The target was methylglyoxal synthase from Treponema socranskii, an enzyme that converts dihydroxyacetone phosphate to methylglyoxal.

Target sequence: MRRKLRIALVAHDNRKADIVDWALNNAEMLSQHRLFGTGTTGTLVRESFMKRGIASDITCMHSGPMGGDAEIAALVVRKEIDFAVFFIDDLNPQPHEADIQMLLRQCRIHNIPIACNRYSADLMITSSLWDDAGYVPKDPIYAPFDRKAFEESLKVKE

Starting minibinder, 85 residues: HHPSGEEMSEERRRLAAQFKRYRAFIAEQGHMGLDRYKNSKSPKEKEIVRQIRELLAELDRLERNGASNRQLYEVVKRIEKVNFN

A model of the two together, with the target as the first chain:
Amino acid sequence: MRRKLRIALVAHDNRKADIVDWALNNAEMLSQHRLFGTGTTGTLVRESFMKRGIASDITCMHSGPMGGDAEIAALVVRKEIDFAVFFIDDLNPQPHEADIQMLLRQCRIHNIPIACNRYSADLMITSSLWDDAGYVPKDPIYAPFDRKAFEESLKVKE
Amino acid sequence: HHPSGEEMSEERRRLAAQFKRYRAFIAEQGHMGLDRYKNSKSPKEKEIVRQIRELLAELDRLERNGASNRQLYEVVKRIEKVNFN
């Protein structure tokens, strides 16, 4: 059985054209899922899909002071992301390196697959496990923050 | 079917542990924001830094004083708003 995924799309500035091209080459598959992108990356993918007449469910993270990478990391921590594609530019200094490293760390902590280059992304999306509803990865050693349940627990009297 | 008192207590402990880790994550993001904007000359960014610094100090004070998760969560939500908006 196949399941609908929540997929984060992130790219450093010099890799944005690459991730947009990758997304377009895989648009039929990606359009079946919920996409989350940083502001610029998400916008570029959404615009590219619109130009091709491809319907998409893309949420663009509009950066607050901490940036879209931090917003994506928060989704990972809350168990709201299934897979991440993050095209990294290791050849140039990055203005948000700490945010990037935090996102990568949270994906590792929460056992979220992350593809940091095109070949890895291609392998990930062609895996029989990609959208297999019958496959249950082992849980990470931490339970993620369940905001809804936590807020409910606060409503119970002392 | 209602959970037992022991199950309810265990569930509250699990949720509290989740919140503690999430609270640490939010604080870490706040500290990264302070570092990101430490040399900013923009009045808007200086105000953001001021707000983050005050909220992180309040969170730290509440933790040291054994504040309830309700009190801590109100501060966490304020930090989230500054961090992500």
């Amino acid at each position: 059985m196949r399941r609908k995924l929540r997929i984060a799309l992130v790219a450093h500035d010099n890799r944005k054209a690459d991730i947009v091209d990758w997304a377009l080459n895989n648009a039929e598959m990606l359009s079946q899922h919920r996409l989350f992108g940083t502001g610029t990356t998400g916008t570029l993918v959404r615009e590219s899909f619109m130009k091709r007449g491809i319907a998409s469910d893309i949420t663009c993270m509009h950066s607050g002071p901490m940036g879209g990478d931090a917003e994506i990391a928060a989704l990972v921590v809350r168990k709201e992301i299934d897979f991440a594609v993050f095209f990294i530019d290791d050849l140039n200094p990055q203005p948000h390196e700490a945010d990037i490293q935090m996102l990568l760390r949270q994906c590792r902590i929460h056992n979220i697959p992350i593809a940091c280059n095109r070949y890895s992304a291609d392998l990930m999306i062609t895996s029989s496990l990609w959208d297999d509803a019958g496959y249950v990865p082992k849980d990470p050693i931490y339970a993620p923050f369940d905001r809804k349940a936590f807020e409910e627990s606060l409503k119970v009297k002392e | 079917h209602h959970p037992s008192g022991e199950e309810m207590s265990e569930e509250r402990r699990r949720l509290a542990a989740q919140f503690k880790r999430y609270r640490a994550f939010i604080a870490e993001q706040g500290h990264m924001g302070l570092d990101r904007y430490k040399n900013s000359k923009s009045p808007k960014e200086k105000e953001i830094v001021r707000q983050i610094r005050e909220l992180l100090a309040e969170l730290d004070r509440l933790e040291r004083n054994g504040a309830s998760n309700r009190q801590l969560y109100e501060v966490v939500k304020r930090i989230e708003k500054v961090n992500f908006n």

The site comprised the target's Pro65–Gly67 loop, a helical surface around Ala70 and Met102, and a loop and helix running from Tyr142 to Lys155. All structures and binding effects here were computed, not measured. Substitutions always refer to the binder, and their contact partners to the target.

## Trial 1: p.Gln18Phe + p.Arg70His + p.Asn83Leu

Gln18, Arg70 and Asn83 hydrogen-bonded to the target backbone at Asp146, Leu154 and Met66, respectively. Replacing them was predicted to impair binding severely. No reliable binding pose emerged, so the cause remained unclear.

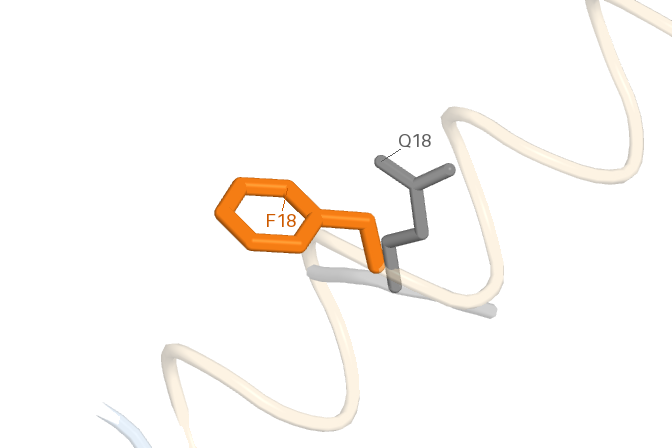
The p.Gln18Phe site, with no target residue near enough to draw; close-ups show old side chains in gray, new ones in orange and target residues in blue. Throughout, dashed lines are the polar contacts of just the one model drawn; some don't hold up in repeat predictions, and the text doesn't count them.

## Trial 2: p.Arg12Lys + p.Tyr22Gln + p.Arg70Thr

Arg12 grazed Val156, Arg70 held Leu154, and Tyr22 lay against Val77 and Phe145 while hydrogen-bonding to Arg147. Predicted affinity was far lower than for the starting reference. The binder could not be placed confidently, leaving no contacts to interpret.

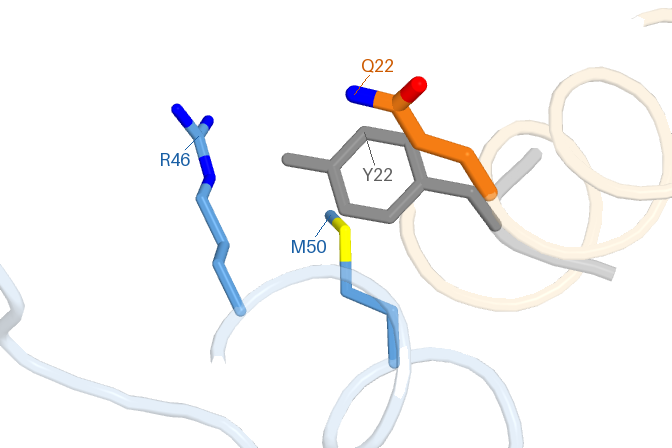
The p.Tyr22Gln site, old binder overlaid on the new pose, with target Arg46 and Met50.

## Trial 3: p.Arg12Tyr + p.Tyr22Gln + p.Val82Trp

Arg12 and Val82 only brushed Val156 and Pro65, whereas Tyr22 bridged Val77, Phe145 and Arg147. This variant greatly underperformed in silico. Its pose was also uncertain, and although p.Tyr22Gln was shared with trial 2, neither trial isolated it.

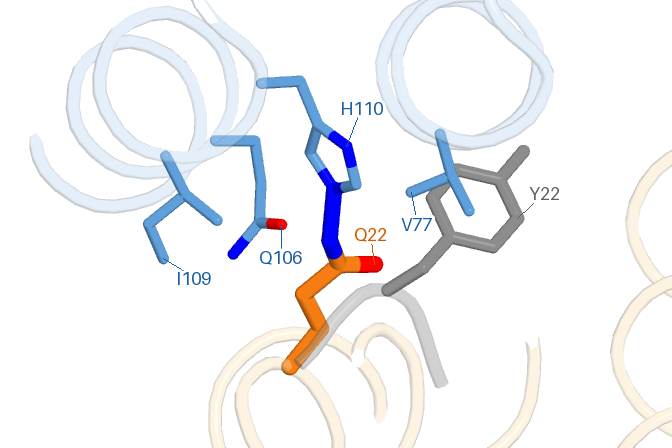
Overlay at p.Tyr22Gln, with target Val77, Gln106, Ile109 and His110.

## Trial 4: p.Arg21Gly + p.Asn83Leu

Arg21 rested on Tyr142 and bonded to the Ala143 backbone, while Asn83 contacted Met66. The pair was expected to hurt binding. Gly21 made no stable contact, Leu83 merely grazed Glu71, and binder Phe25 lost target Ala73 and Ala74. Glycine may have both removed an anchor and loosened the first helix.

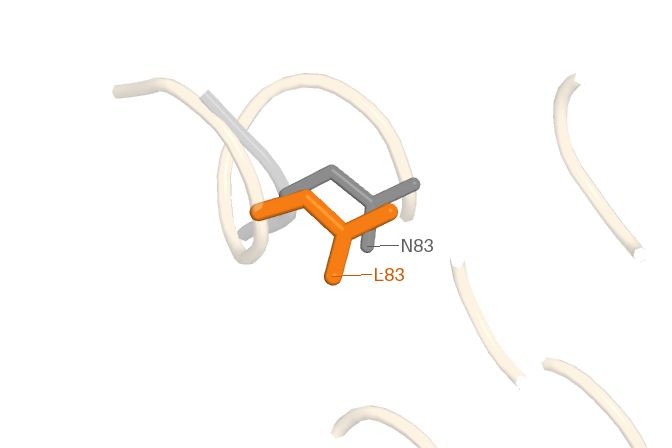
Overlay at p.Asn83Leu, with no target residue close enough to draw.

## Trial 5: p.Gln18Tyr + p.Met32His + p.Arg70Ile

Gln18 followed the Ala143–Asp146 loop, Met32 covered Ala98, Asp99 and Met102, and Arg70 engaged Leu154. These substitutions were predicted to diminish binding sharply. Without a trustworthy pose, the loss could not be traced to any one patch.

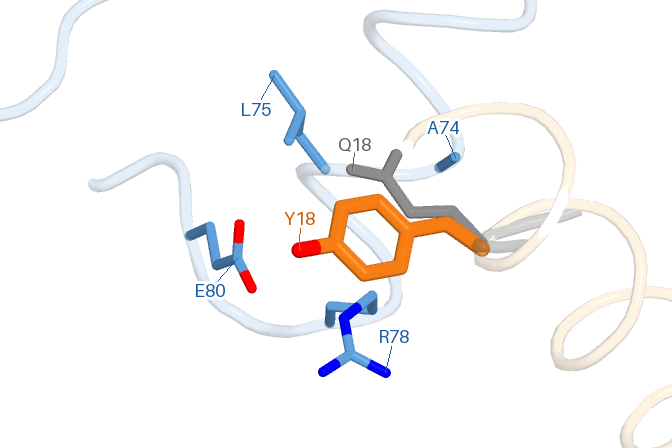
Overlay at p.Gln18Tyr, with target Ala74, Leu75, Arg78 and Glu80.

## Trial 6: p.Glu6Ala + p.Gln29Leu + p.Asn83Leu

Glu6 had no stable partner, Gln29 touched Met102 and bonded to the Ala70 backbone, and Asn83 shared a backbone hydrogen bond with Met66. The combination was predicted to improve binding and became the reference.

Leu29 packed against Met102 and Leu83 against Met66, without either hydrogen bond, while Ala6 stayed unengaged. Leucine plausibly suited these methionines because it is easier to strip of water than an amide. However, p.Asn83Leu had also appeared in two unfavorable combinations, and no substitution could claim sole credit.

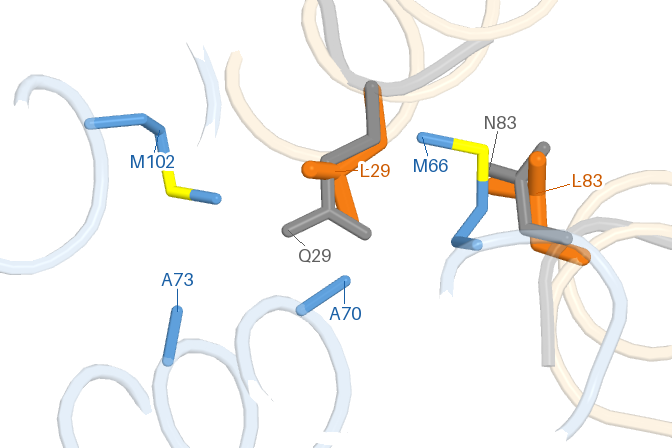
The p.Gln29Leu + p.Asn83Leu sites with target Met66, Ala70, Ala73 and Met102.

## Trial 7: p.Met8Leu + p.Gly33Ala + p.Glu74Lys

Met8 and Glu74 lacked lasting contacts, and Gly33 skimmed Met66. Predicted affinity was essentially unchanged, so the reference stood. Ala33 now packed against Met66, but binder Arg21 lost its packing with target Tyr142, perhaps offsetting the gain.

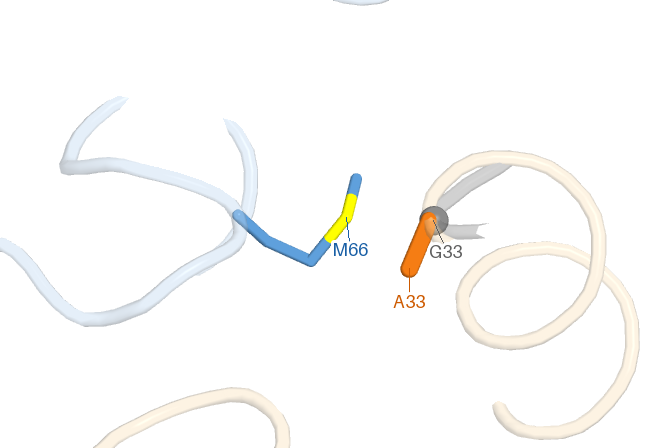
The p.Gly33Ala site beside target Met66.

## Trial 8: p.Arg21Val + p.Arg70Trp + p.Tyr73Val

Arg21 and Arg70 bonded to the backbone at Ala143 and Leu154. Tyr73 lay across Phe150, Glu151 and Leu154, hydrogen-bonding to Arg147 and Glu151. The variant underperformed in silico by a wide margin.

All three replacements still touched the target: Val21 at Tyr142, Trp70 at Glu151, Leu154 and Lys155, and Val73 at Phe150 and Glu151. None retained a hydrogen bond, suggesting that packing alone could not compensate in this pose.

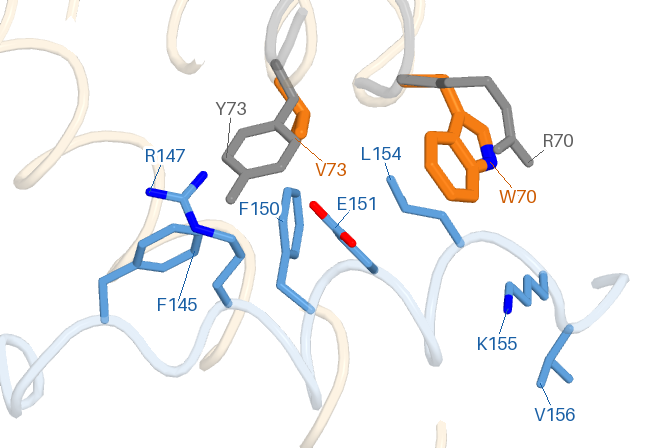
The p.Tyr73Val + p.Arg70Trp sites, with target residues including Phe150, Glu151, Leu154 and Lys155.

## Trial 9: p.Arg36Tyr + p.Ile48Arg + p.Tyr73Trp

Arg36 formed a salt bridge with Asp99 and hydrogen bonds to His96 and the Met66 backbone. Ile48 touched Pro65, and Tyr73 bonded to Arg147 and Glu151. The changes were expected to hurt binding.

Tyr36 kept only His96, Arg48 still met Pro65, and Trp73 packed broadly but lost the Arg147 bond. The missing polar interactions may have outweighed the extra aromatic surface.

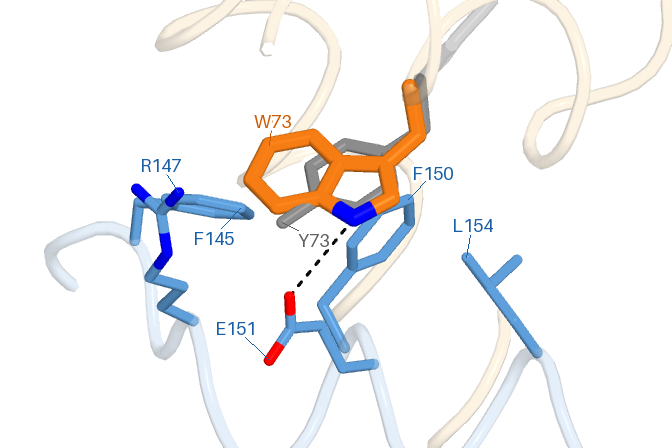
The p.Tyr73Trp site with target Phe145, Arg147, Phe150, Glu151 and Leu154.

## Trial 10: p.Met8Trp + p.Gln18Val + p.Arg36Val

Met8 had no regular partner, but Gln18 gripped the Ala143–Asp146 loop and Arg36 linked Met66, His96 and Asp99. Predicted affinity fell far below the reference. No dependable pose was found, possibly because valine could reproduce neither polar anchor.

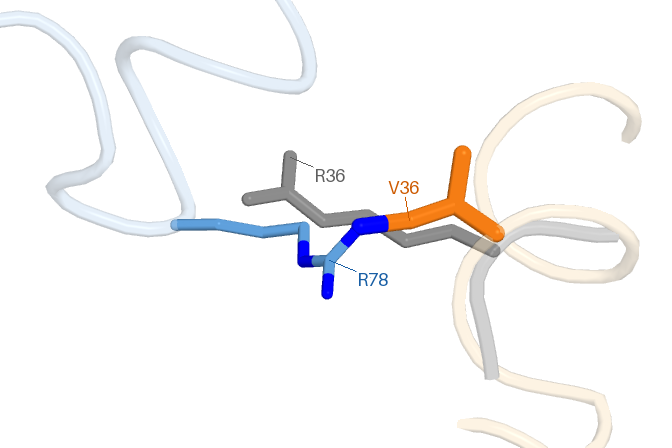
Overlay at p.Arg36Val, with target Arg78.

## Trial 11: p.Gly33Ala + p.Arg36Lys + p.Tyr73Asn

Gly33 brushed Met66, Arg36 paired with Asp99, and Tyr73 sat on the Phe150 helix. The variant roughly matched the reference in silico and was not kept.

Ala33 met Met66, Lys36 bonded to the Pro65 backbone, and Asn73 disengaged. The pose shifted, bringing binder Gln18 to target Arg78 and Lys79, so the tie did not show that the old contacts were dispensable in the original arrangement.

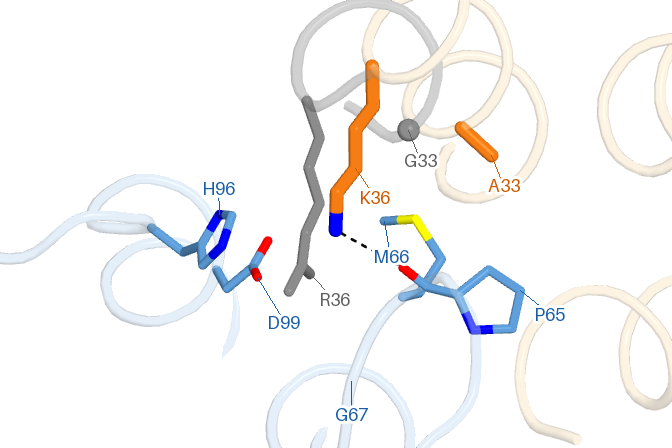
The p.Arg36Lys + p.Gly33Ala sites with target Pro65, Met66, Gly67, His96 and Asp99.

## Trial 12: p.Arg12Leu + p.Gly33Leu + p.Asp35Glu

Arg12 and Asp35 had no stable contacts in the reference, and Gly33 just reached Met66. The set was expected neither to help nor to hurt, and was dropped. Leu12 grazed Ser153, Glu35 stayed free, and Leu33 covered Pro65 and Met66. Binder Arg36 lost target His96, which may have cancelled the added packing.

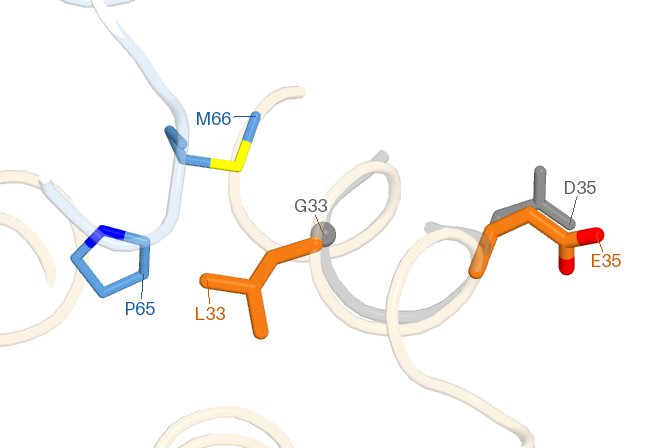
The p.Gly33Leu + p.Asp35Glu sites with target Pro65 and Met66.

## Trial 13: p.Tyr22Phe + p.Asn69Leu

Tyr22 contacted Val77 and Phe145 and bonded to Arg147, while Asn69 leaned on Phe150. This pair was predicted to boost binding and was carried forward as the reference.

Phe22 retained only Phe145, and Leu69 stayed against Phe150. Pairing nonpolar side chains with these aromatic rings probably reduced the cost of burying polar groups, although the two contributions were not separated.

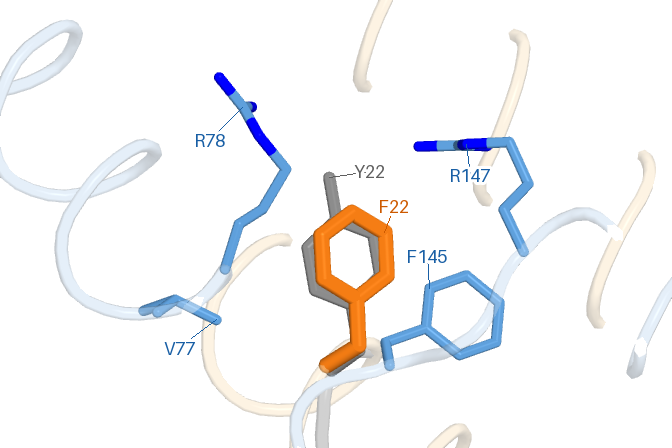
The p.Tyr22Phe site with target Val77, Arg78, Phe145 and Arg147.

## Trial 14: p.Phe22Glu + p.Met32Tyr + p.Ile48Phe

Phe22 touched Phe145, Met32 covered Ala98, Asp99 and Met102, and Ile48 met Pro65. Predicted affinity hardly moved, and the reference remained.

In a shifted pose, Glu22 lay against Arg78, Tyr32 hydrogen-bonded to Asp99, and Phe48 spanned Pro65 and Met66. Binder Leu15 left target Ala149 and Phe150, so one set of contacts apparently replaced another.

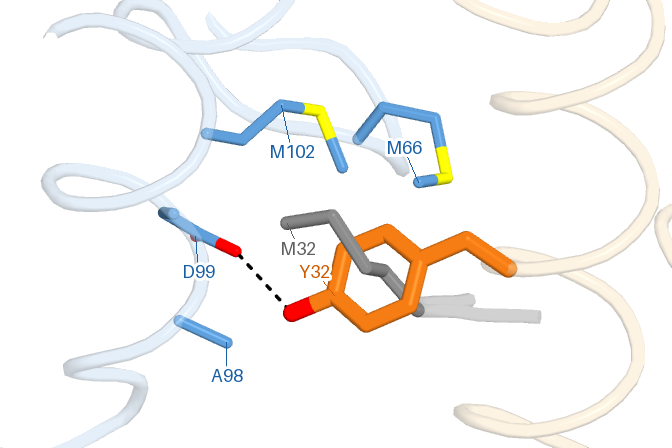
The p.Met32Tyr site with target Met66, Ala98, Asp99 and Met102.

## Trial 15: p.Phe22Tyr + p.Gly33Leu + p.Tyr37Phe

Phe22 rested on Phe145, Gly33 skimmed Met66, and Tyr37 packed against Pro65 and bonded to its backbone. The design tied with the reference in silico and was set aside. Tyr22 regained Val77 and Arg147, and Leu33 covered Pro65 and Met66, but Phe37 scarcely reached Pro65. Gains and losses may have balanced.

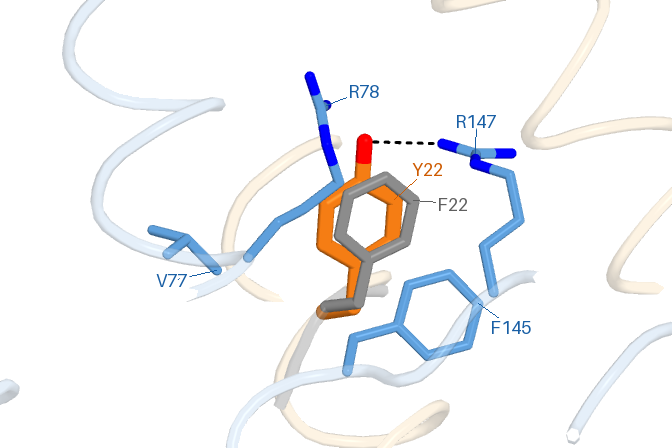
The p.Phe22Tyr site with target Val77, Arg78, Phe145 and Arg147.

## Trial 16: p.Pro3His + p.Ala27Val + p.Asp35Glu

Pro3, in a loop, and Ala27 and Asp35, in the first helix, had no lasting target contacts. Predicted affinity was slightly higher, and all three substitutions were kept. The new residues made no stable contacts either, so the interface did not explain the small gain.

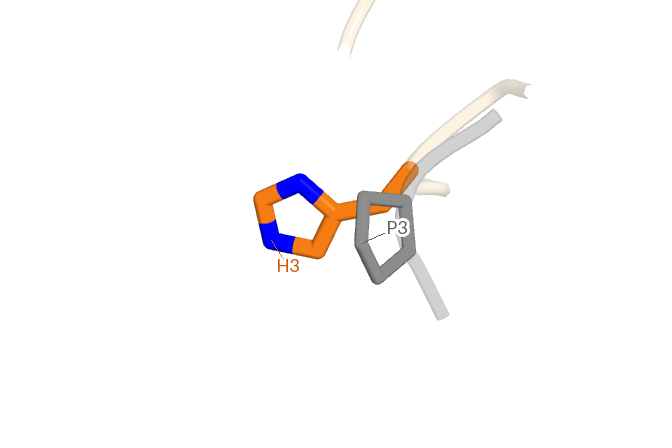
The p.Pro3His site, with no target residue close enough to draw.

## The final design and the target's preferences

The best design combined the substitutions of trials 6, 13 and 16. It far outperformed the start in silico and had a confidently modelled interface.

Final sequence: HHHSGAEMSEERRRLAAQFKRFRAFIVELGHMGLERYKNSKSPKEKEIVRQIRELLAELDRLERNGASLRQLYEVVKRIEKVLFN

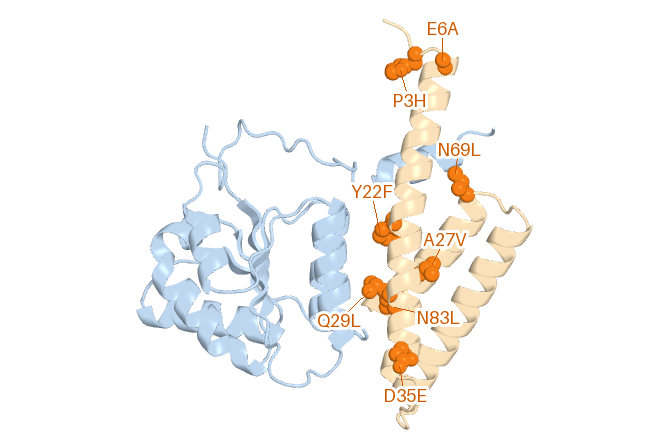
The final complex, with the target in pale blue, the binder in pale orange and substituted side chains as orange spheres.

The predictions favored nonpolar side chains against the target's methionines and phenylalanines. Binder Leu29 and Met32 covered target Met102, Leu83 met Met66, and Leu15, Phe19, Phe22 and Leu69 gathered around target Phe145 and Phe150. Binder Phe25 and Phe84 lay on the target helix carrying Ala74.

Around that packing, the favored designs retained polar groups with enough reach. Binder Gln18, Arg21, Tyr37 and Arg70 bonded to the target backbone, and Tyr73 combined ring packing with hydrogen bonds. Binder Glu28, Arg36 and Glu80 complemented target Arg105, Asp99 and Arg147, respectively.

The predictions argued against replacing binder Gln18, Arg21 or Arg70, since every combination that did so fared worse. Changing binder Arg36 or Tyr73, or putting glutamine or glutamate at position 22, came with either lower predicted affinity or a shifted pose, and extra bulk at position 33 brought no net gain. Because substitutions always came in groups, these position-level preferences remained inferences.